# Mutating a nanobody against an Mth938-like protein

The target is an Mth938-like domain-containing protein from Pseudomonadota.

Target sequence: MGMQITQHKPDTPFVIRGYDERSVRLPERELTASFILSAEQLIEDWPPRQVTDLTLDSLAPVFERQPEVVILATGARAIFPRAQLRAEFGSRGIGLEVMAIGAACRTFNVLVSEGRRAVIAVLFP

Starting nanobody, numbered sequentially: QVQLQESGGGLVQAGGSLRLSCAAAGRTVSSLNMGWFRQAPGKEREFVGTMISLTGYTYYADSVKGRFIISRDNAKNTVYLQMNSLKPEDTAVYYCAARDFGRGRGGGFDYWGQGTQVTVSS

Structure prediction before any mutation:
């Protein structure tokens, strides 16, 4: 199953409206599979389901957004990627924050409201 | 515009220590993602470590983790690379780099210093 990409109008950034352990709600849709979201772009059906699934290839859409920081939501608690993968963020000058889903969604909304270049990546099983 | 100048390189014996400095002008180091890279003769430039402005976290390449420490002094607008337990394999030109998130900037590190030579003898 391939990823789906939705672009957003420049002046109407994506905003997360709600969340729980199994879903994240945007204004006109509900996301129940892993996804990548920035102010301008939504990528649905992102293949990784857990932190250990993450690879450079699966993170390419994240890196292509050239974010200041990536917020990785790993479910109910923070689960950190392996050191080699974390270094890939560092070598690109990209920050990585790992959080439970609620904190991740709230942090993403704050950063977007401040005009920061944030990406949230959410893993759902 | 950001200008970066490395200093503190030199010749050191294996097992020794050396501290590199990267003085910045134009922007404060606390507002930039600051990185260190190195390039040995005939090899591609490789990542050494970075300090992320937003979080304060530091990230290191596996080859230097536990031996190298990045720190900063905001009053002097300077970032440091403390290199401990040096090995001949650490011999390289070391570059300071900065990533600015200003409008229109792309990915990766945007500003680079001229480099400082570190030579580790056995």
């Amino acid at each position: 199953m391939g990823m789906q990409i939705t672009q957003h109008k420049p002046d109407t950034p994506f905003v997360i409206r709600g969340y729980d352990e199994r879903s994240v709600r945007l204004p006109e849709r509900e996301l129940t599979a892993s996804f990548i979201l920035s102010a301008e772009q939504l990528i649905e059906d992102w293949p990784p389901r857990q932190v250990t699934d993450l690879t450079l290839d699966s993170l390419a859409p994240v890196f292509e957004r050239q974010p200041e920081v990536v917020i990785l939501a790993t479910g109910a608690r923070a689960i950190f990627p392996r050191a080699q993968l974390r270094a890939e963020f560092g070598s690109r000058g990209i920050g990585l924050e790992v959080m439970a889903i609620g904190a991740a969604c709230r942090t993403f909304n704050v950063l977007v409201s401040e005009g920061r270049r944030a990406v949230i990546a959410v893993l759902f099983p | 515009q950001v200008q970066l100048q490395e200093s503190g390189g030199g010749l050191v014996q294996a097992g020794g220590s050396l501290r590199l400095s990267c003085a910045a002008a134009g922007r404060t180091v606390s507002s930039l993602n600051m990185g260190w890279f190195r390039q040995a003769p005939g090899k591609e430039r490789e990542f050494v470590g970075t300090m992320i402005s937003l979080t304060g976290y530091t990230y290191y390449a596996d080859s230097v983790k536990g031996r190298f420490i990045i720190s900063r002094d905001n009053a002097k607008n300077t970032v440091y690379l403390q290199m401990n337990s040096l090995k001949p394999e650490d011999t390289a030109v070391y570059y300071c780099a900065a990533r600015d998130f200003g409008r229109g900037r792309g990915g990766g590190f945007d500003y680079w210093g001229q480099g400082t030579q570190v030579t580790v003898s056995s």

All structures and binding outcomes here are computed predictions, not laboratory measurements.

## Design 1: Y to R at position 57

In the binder's CDR2, Y57 makes no steady target contact. What does arginine change?

Result: The mutation is predicted to stabilize the complex greatly. R57 forms a salt bridge with target E97, the likely source of the gain. This design becomes the reference, which is replaced only when another beats it.

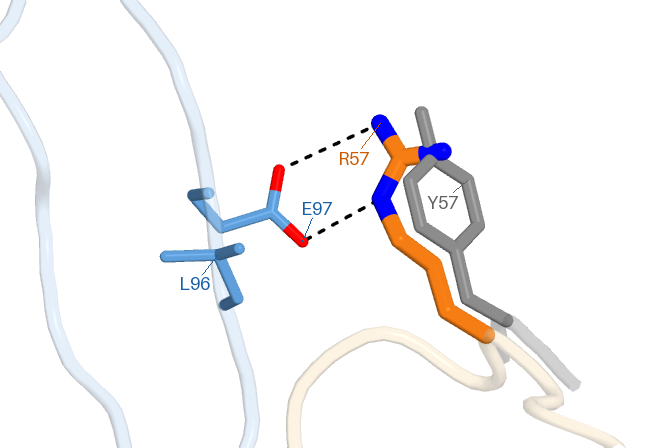
Y to R at position 57 near target L96 and E97, with the old side chain gray, the new orange and the target blue. In every panel, a dashed line is a polar contact in that particular model; only those that persist from model to model count as bonds in the text.

## Design 2: T to L at position 50, L to K at 54, Y to N at 59, F to E at 101

Binder T50 and Y59 touch target G90, and Y59 hydrogen-bonds to target L96's backbone. Binder L54 meets target V69 and L111, and F101 meets target E68. How do the replacements fare?

Result: The design comes out far behind in the prediction, with no reliable pose. Charges beside hydrophobic V69 and acidic E68 on the target may contribute.

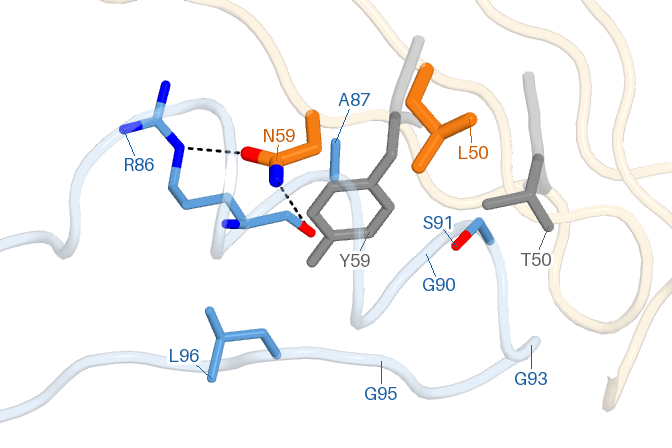
Y to N at 59 and T to L at 50, near target G90 and L96.

## Design 3: L to R at position 54, R to N at 105, G to Q at 107, F to L at 109

Binder L54 rests on target V69 and L111. In CDR3, R105 and G107 graze target Q66, while F109 covers target G93. What follows?

Result: The modelled interface deteriorates sharply, and the binder's placement is uncertain. No single mutation can be blamed.

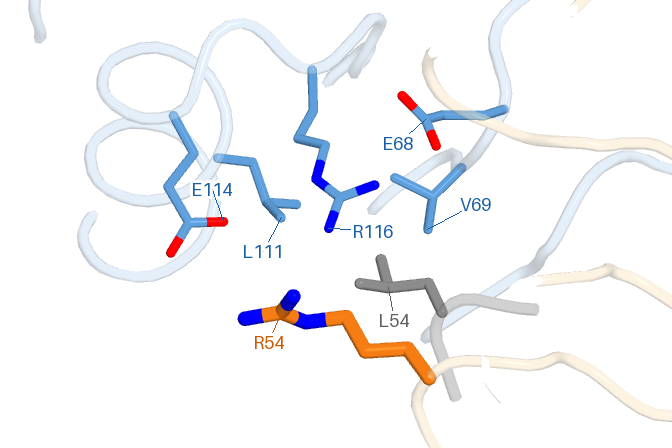
L to R at 54, near target V69, L111 and R116.

## Design 4: T to S at position 50, L to R at 54, R to Q at 99, F to Y at 101

Binder R99 hydrogen-bonds to the target backbone at Q66, P67 and G93. The other three touch target G90, V69, L111 and E68. Do these mutations help?

Result: They are predicted to destabilize the complex severely, leaving no dependable pose. Shorter, neutral glutamine probably cannot reproduce arginine's bonds.

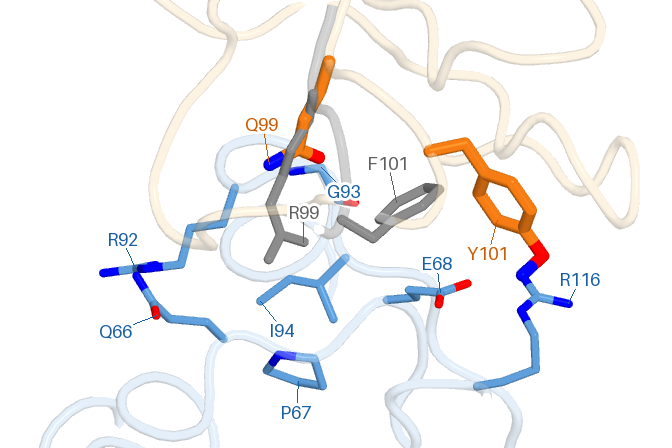
R to Q at 99 and F to Y at 101, near target Q66, P67, E68 and G93.

## Design 5: I to S at position 52

Binder I52 lies against G95 in a target strand. How does serine compare?

Result: It comes out behind in the prediction. S52 only brushes target G95 and E97, so lost packing probably outweighs binder T55's new hydrogen bond to E97.

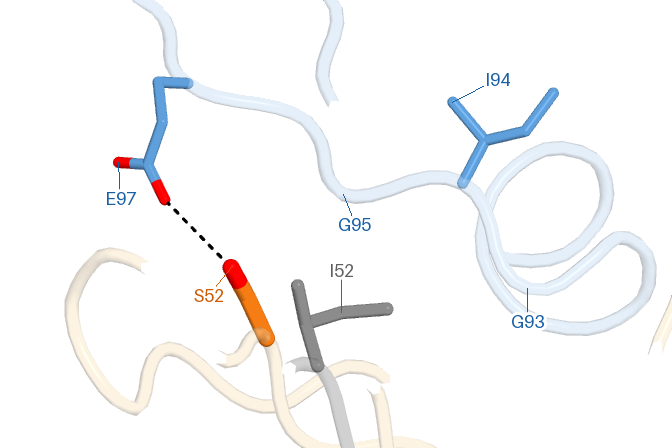
I to S at 52, near target G95 and E97.

## Design 6: I to P at position 52, R to Y at 57, R to G at 105, G to P at 108

Binder I52 covers target G95, R57 pairs with target E97, and R105 and G108 skim target Q66 and R92. What happens?

Result: The modelled interface deteriorates greatly, although binder P52, Y57 and P108 contact target G95, F80 and R92, respectively. Losing the salt bridge probably contributes.

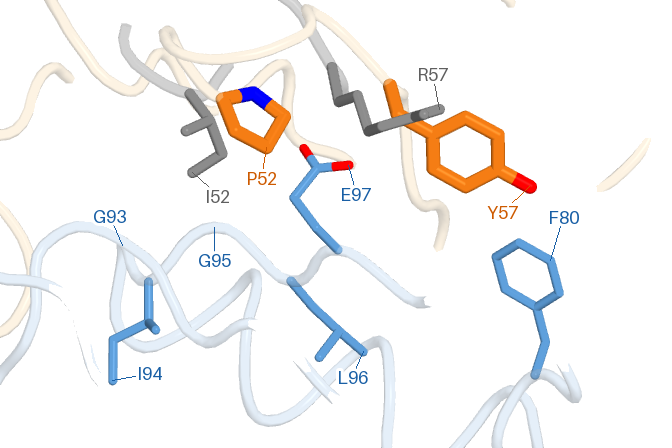
I to P at 52 and R to Y at 57, near target F80, G95 and E97.

## Design 7: I to L at position 52

Can leucine stand in for its isomer, binder I52, against target G95?

Result: The design falls far behind in the prediction. L52 still meets target G95, and the contacts do not explain so large a loss. Isoleucine's branching may fit better.

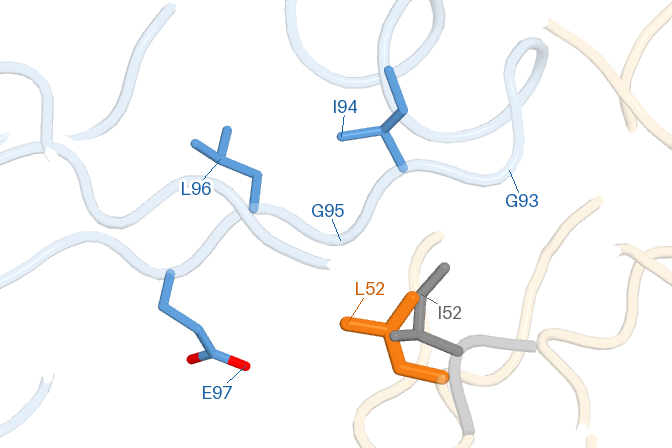
I to L at 52, near target G95.

## Design 8: F to Y at position 101, G to S at 106, G to N at 108, F to M at 109

Binder F101 and F109 lean on target E68 and G93, while the glycines graze target Q66 and R92. How does this CDR3 fare?

Result: It is predicted to destabilize the complex strongly. The new residues keep those contacts, but binder R99 trades its bonds to the target's Q66 and P67 backbone for one to R92, a plausible cost.

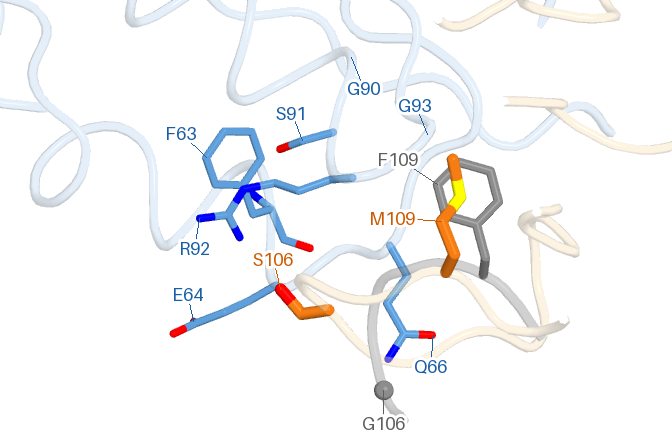
F to M at 109 and G to S at 106, near target Q66, R92 and G93.

## Design 9: R to N at position 105

Binder R105 only skims target Q66. Does its side chain matter?

Result: The prediction is essentially unchanged, and the reference stays. N105 makes the same faint contact, suggesting the charge contributes little.

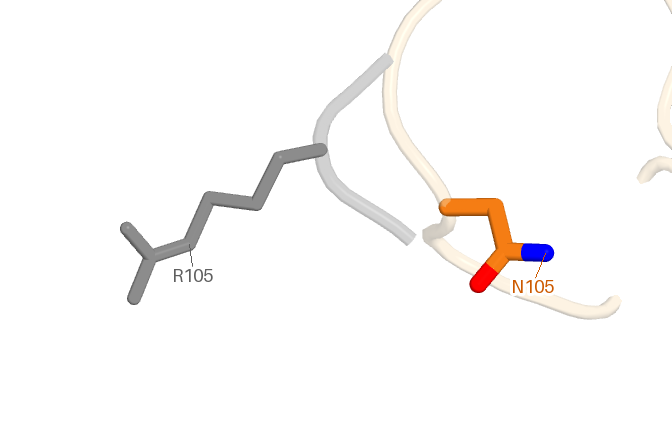
R to N at 105, with the old binder laid onto the new pose.

## Design 10: I to L at position 52, L to G at 54, Y to D at 59, G to L at 108

The three CDR2 residues contact target G95, V69, L111, G90 and L96, while binder G108 brushes target R92. What does replacing them do?

Result: The modelled interface deteriorates badly, with no trustworthy pose. Binder L52, costly alone, probably shares the blame.

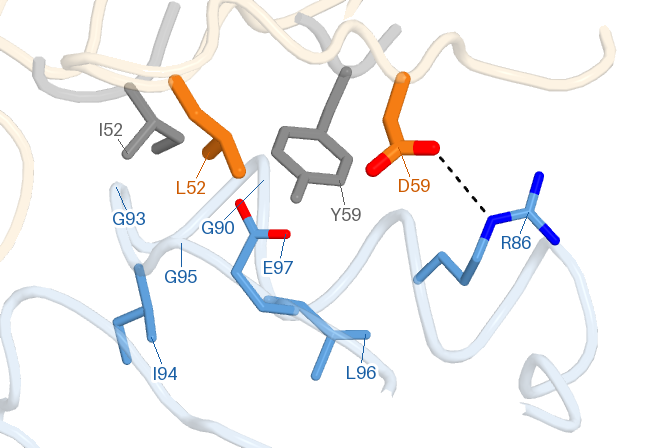
Y to D at 59 and I to L at 52, near target G90, G95 and L96.

## Design 11: L to N at position 54

Binder L54 nestles against target V69 and L111. Will a similarly sized polar residue serve?

Result: Asparagine comes out far behind in the prediction, and the binder cannot be placed reliably. This patch appears to need a nonpolar partner.

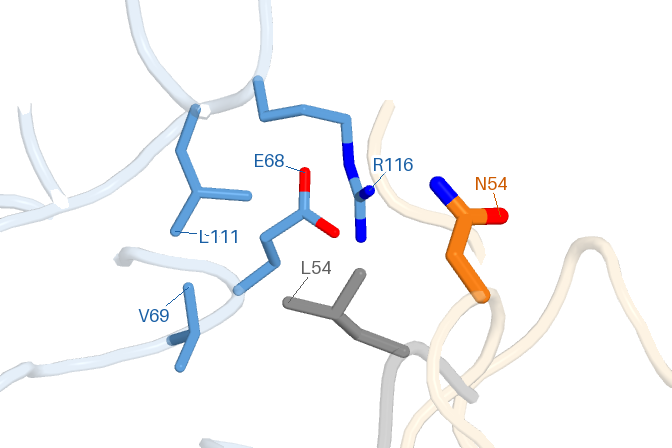
L to N at 54, near target V69 and L111.

## Design 12: T to P at position 50, T to V at 55, R to W at 99, F to L at 101

Binder T50, T55 and F101 touch target G90, E97 and E68, while binder R99 bonds to the target backbone. How do more hydrophobic residues compare?

Result: They are predicted to destabilize the complex greatly, and no clear pose emerges. Losing arginine's hydrogen bonds is one possible cause.

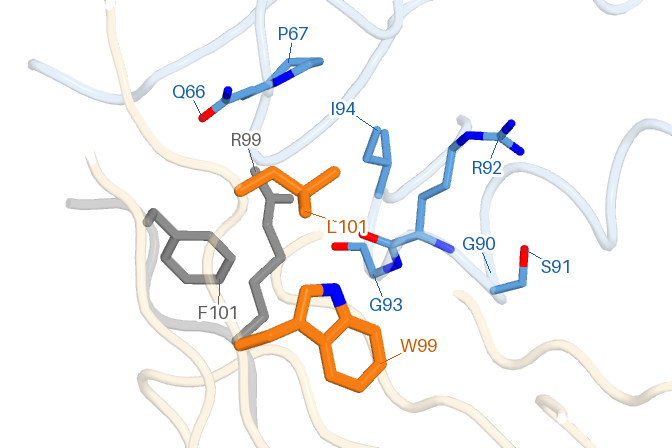
R to W at 99 and F to L at 101, laid onto the reference pose near target Q66, P67 and G93.

## Design 13: L to A at position 54

Is a methyl group enough where binder L54 meets target V69 and L111?

Result: The modelled interface deteriorates. A54 touches target E68 and R116 instead, and is probably too short to reach the hydrophobic patch.

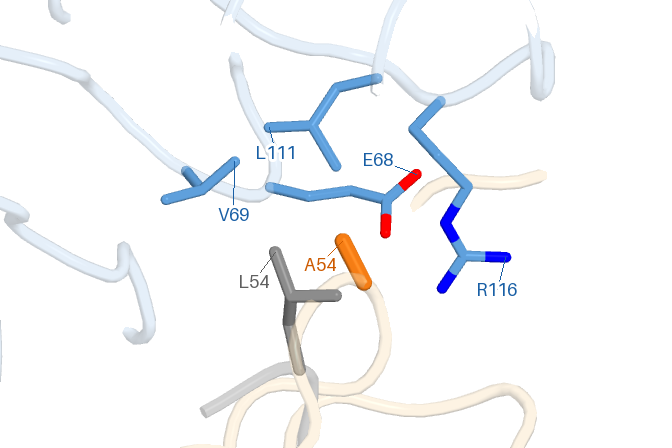
L to A at 54, near target E68, V69, L111 and R116.

## Design 14: T to H at position 50

Binder T50 sits against G90 in a target helix. What does a ring do here?

Result: The design draws about level in the prediction and is not kept. H50 reaches target G90, G93 and I94, so broader contact need not bring a gain.

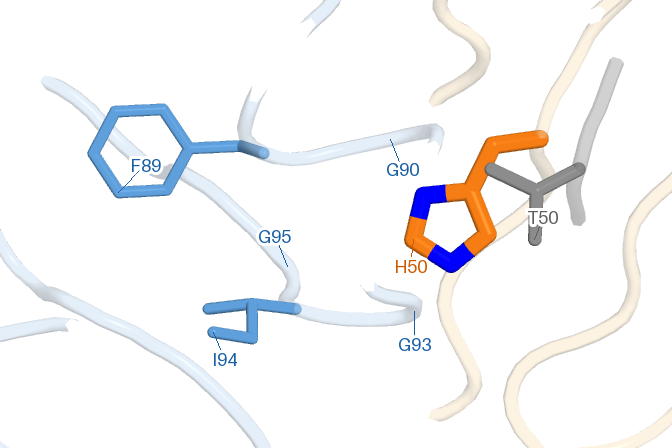
T to H at 50, near target G90, G93 and I94.

## Design 15: N to S at position 33, I to Q at 52, S to A at 53, L to G at 54

In CDR1, N33 hydrogen-bonds to target G93's backbone. Binder I52 and L54 cover target G95, V69 and L111, while binder S53 has no steady partner. What is the effect?

Result: The design lands far behind in the prediction, without a credible pose. Removing two hydrophobic side chains likely contributes.

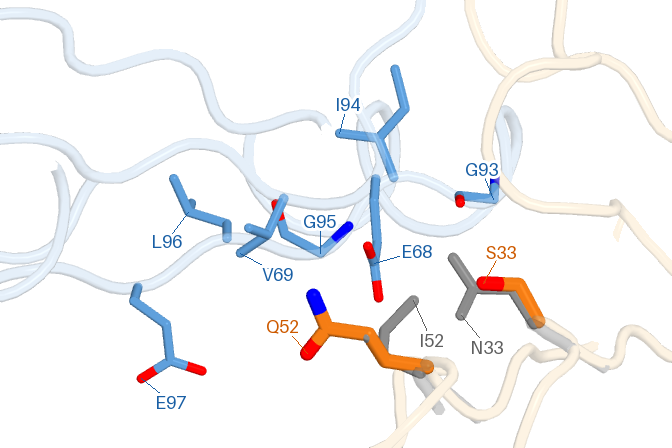
I to Q at 52 and N to S at 33, laid onto the reference pose near target G93 and G95.

## Design 16: L to V at position 54, Y to I at 59, G to S at 102, G to R at 104

Binder L54 touches target V69 and L111, and Y59 contacts target G90 and L96. Binder G102 has no steady partner, and G104's backbone bonds to target Q66. How does this set fare?

Result: The modelled interface improves, and all four mutations enter the reference. V54 meets target E68, V69 and R116, while I59 loses the L96 bond but lies against target F89 and G90. S102 grazes target R117, and R104 keeps the backbone bond despite nearing that like charge. Better nonpolar fit may explain the gain, though no mutation is isolated.

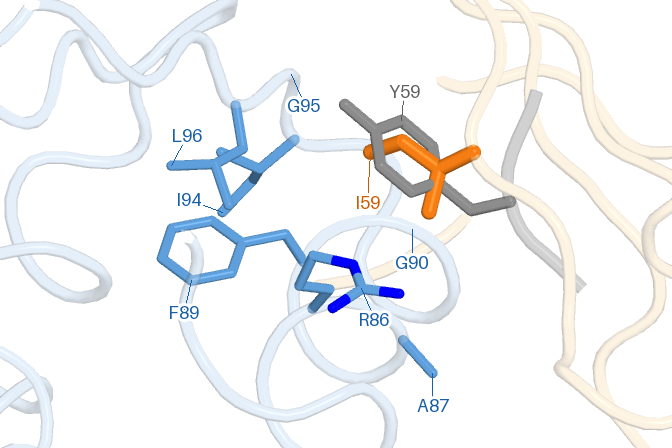
Y to I at 59, near target F89, G90 and L96.

## Design 17: T to S at position 50, R to Y at 57, S to A at 102, R to M at 105

Binder T50 now hydrogen-bonds to target G90, and R105's backbone to target Q66. Binder R57 pairs with target E97, and S102 brushes target R117. What changes?

Result: The mutations are predicted to destabilize the complex greatly. Both hydrogen bonds vanish, and Y57 merely rests against target E97. The lost salt bridge is again a likely factor.

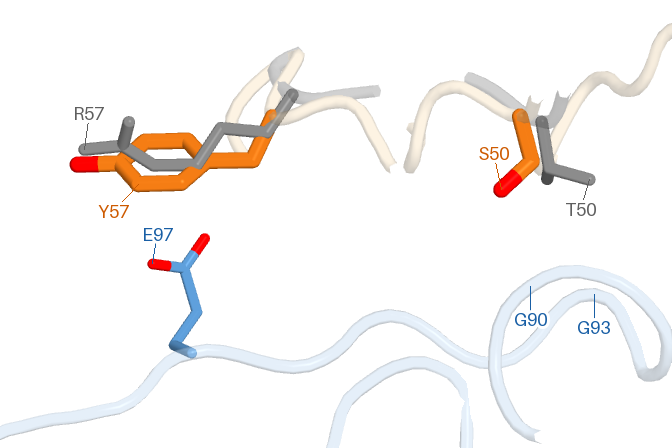
T to S at 50 and R to Y at 57, near target G90 and E97.

## What this target wants from a binder

Design 16 is the best overall, far ahead of the start in the prediction, and carries V54, R57, I59, S102 and R104.

Final sequence: QVQLQESGGGLVQAGGSLRLSCAAAGRTVSSLNMGWFRQAPGKEREFVGTMISVTGRTIYADSVKGRFIISRDNAKNTVYLQMNSLKPEDTAVYYCAARDFSRRRGGGFDYWGQGTQVTVSS

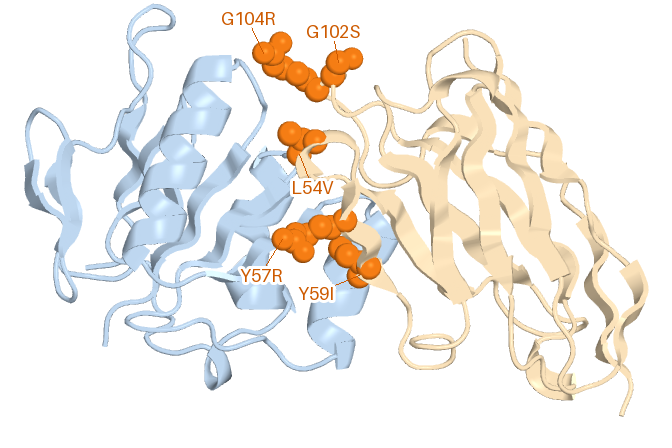
The final complex, with the target pale blue, the binder pale orange and mutated side chains as orange spheres.

The predictions most clearly favor arginine at binder position 57, opposite target E97. They also favor isoleucine at 52 over target G95, and a branched hydrophobic residue at 54 beside target V69. In the best model, binder F37, F47, I59 and F109 cover the target's helix end and loop around G90 to G93. Binder N33 and R99 bond to the target backbone and F101 meets target E68, though none of these seven is tested alone.

Binder positions 50 and 105 tolerate histidine and asparagine, respectively. The predictions disfavor polar or tiny residues at 54, serine or even leucine at 52, and combinations that remove R57 or R99.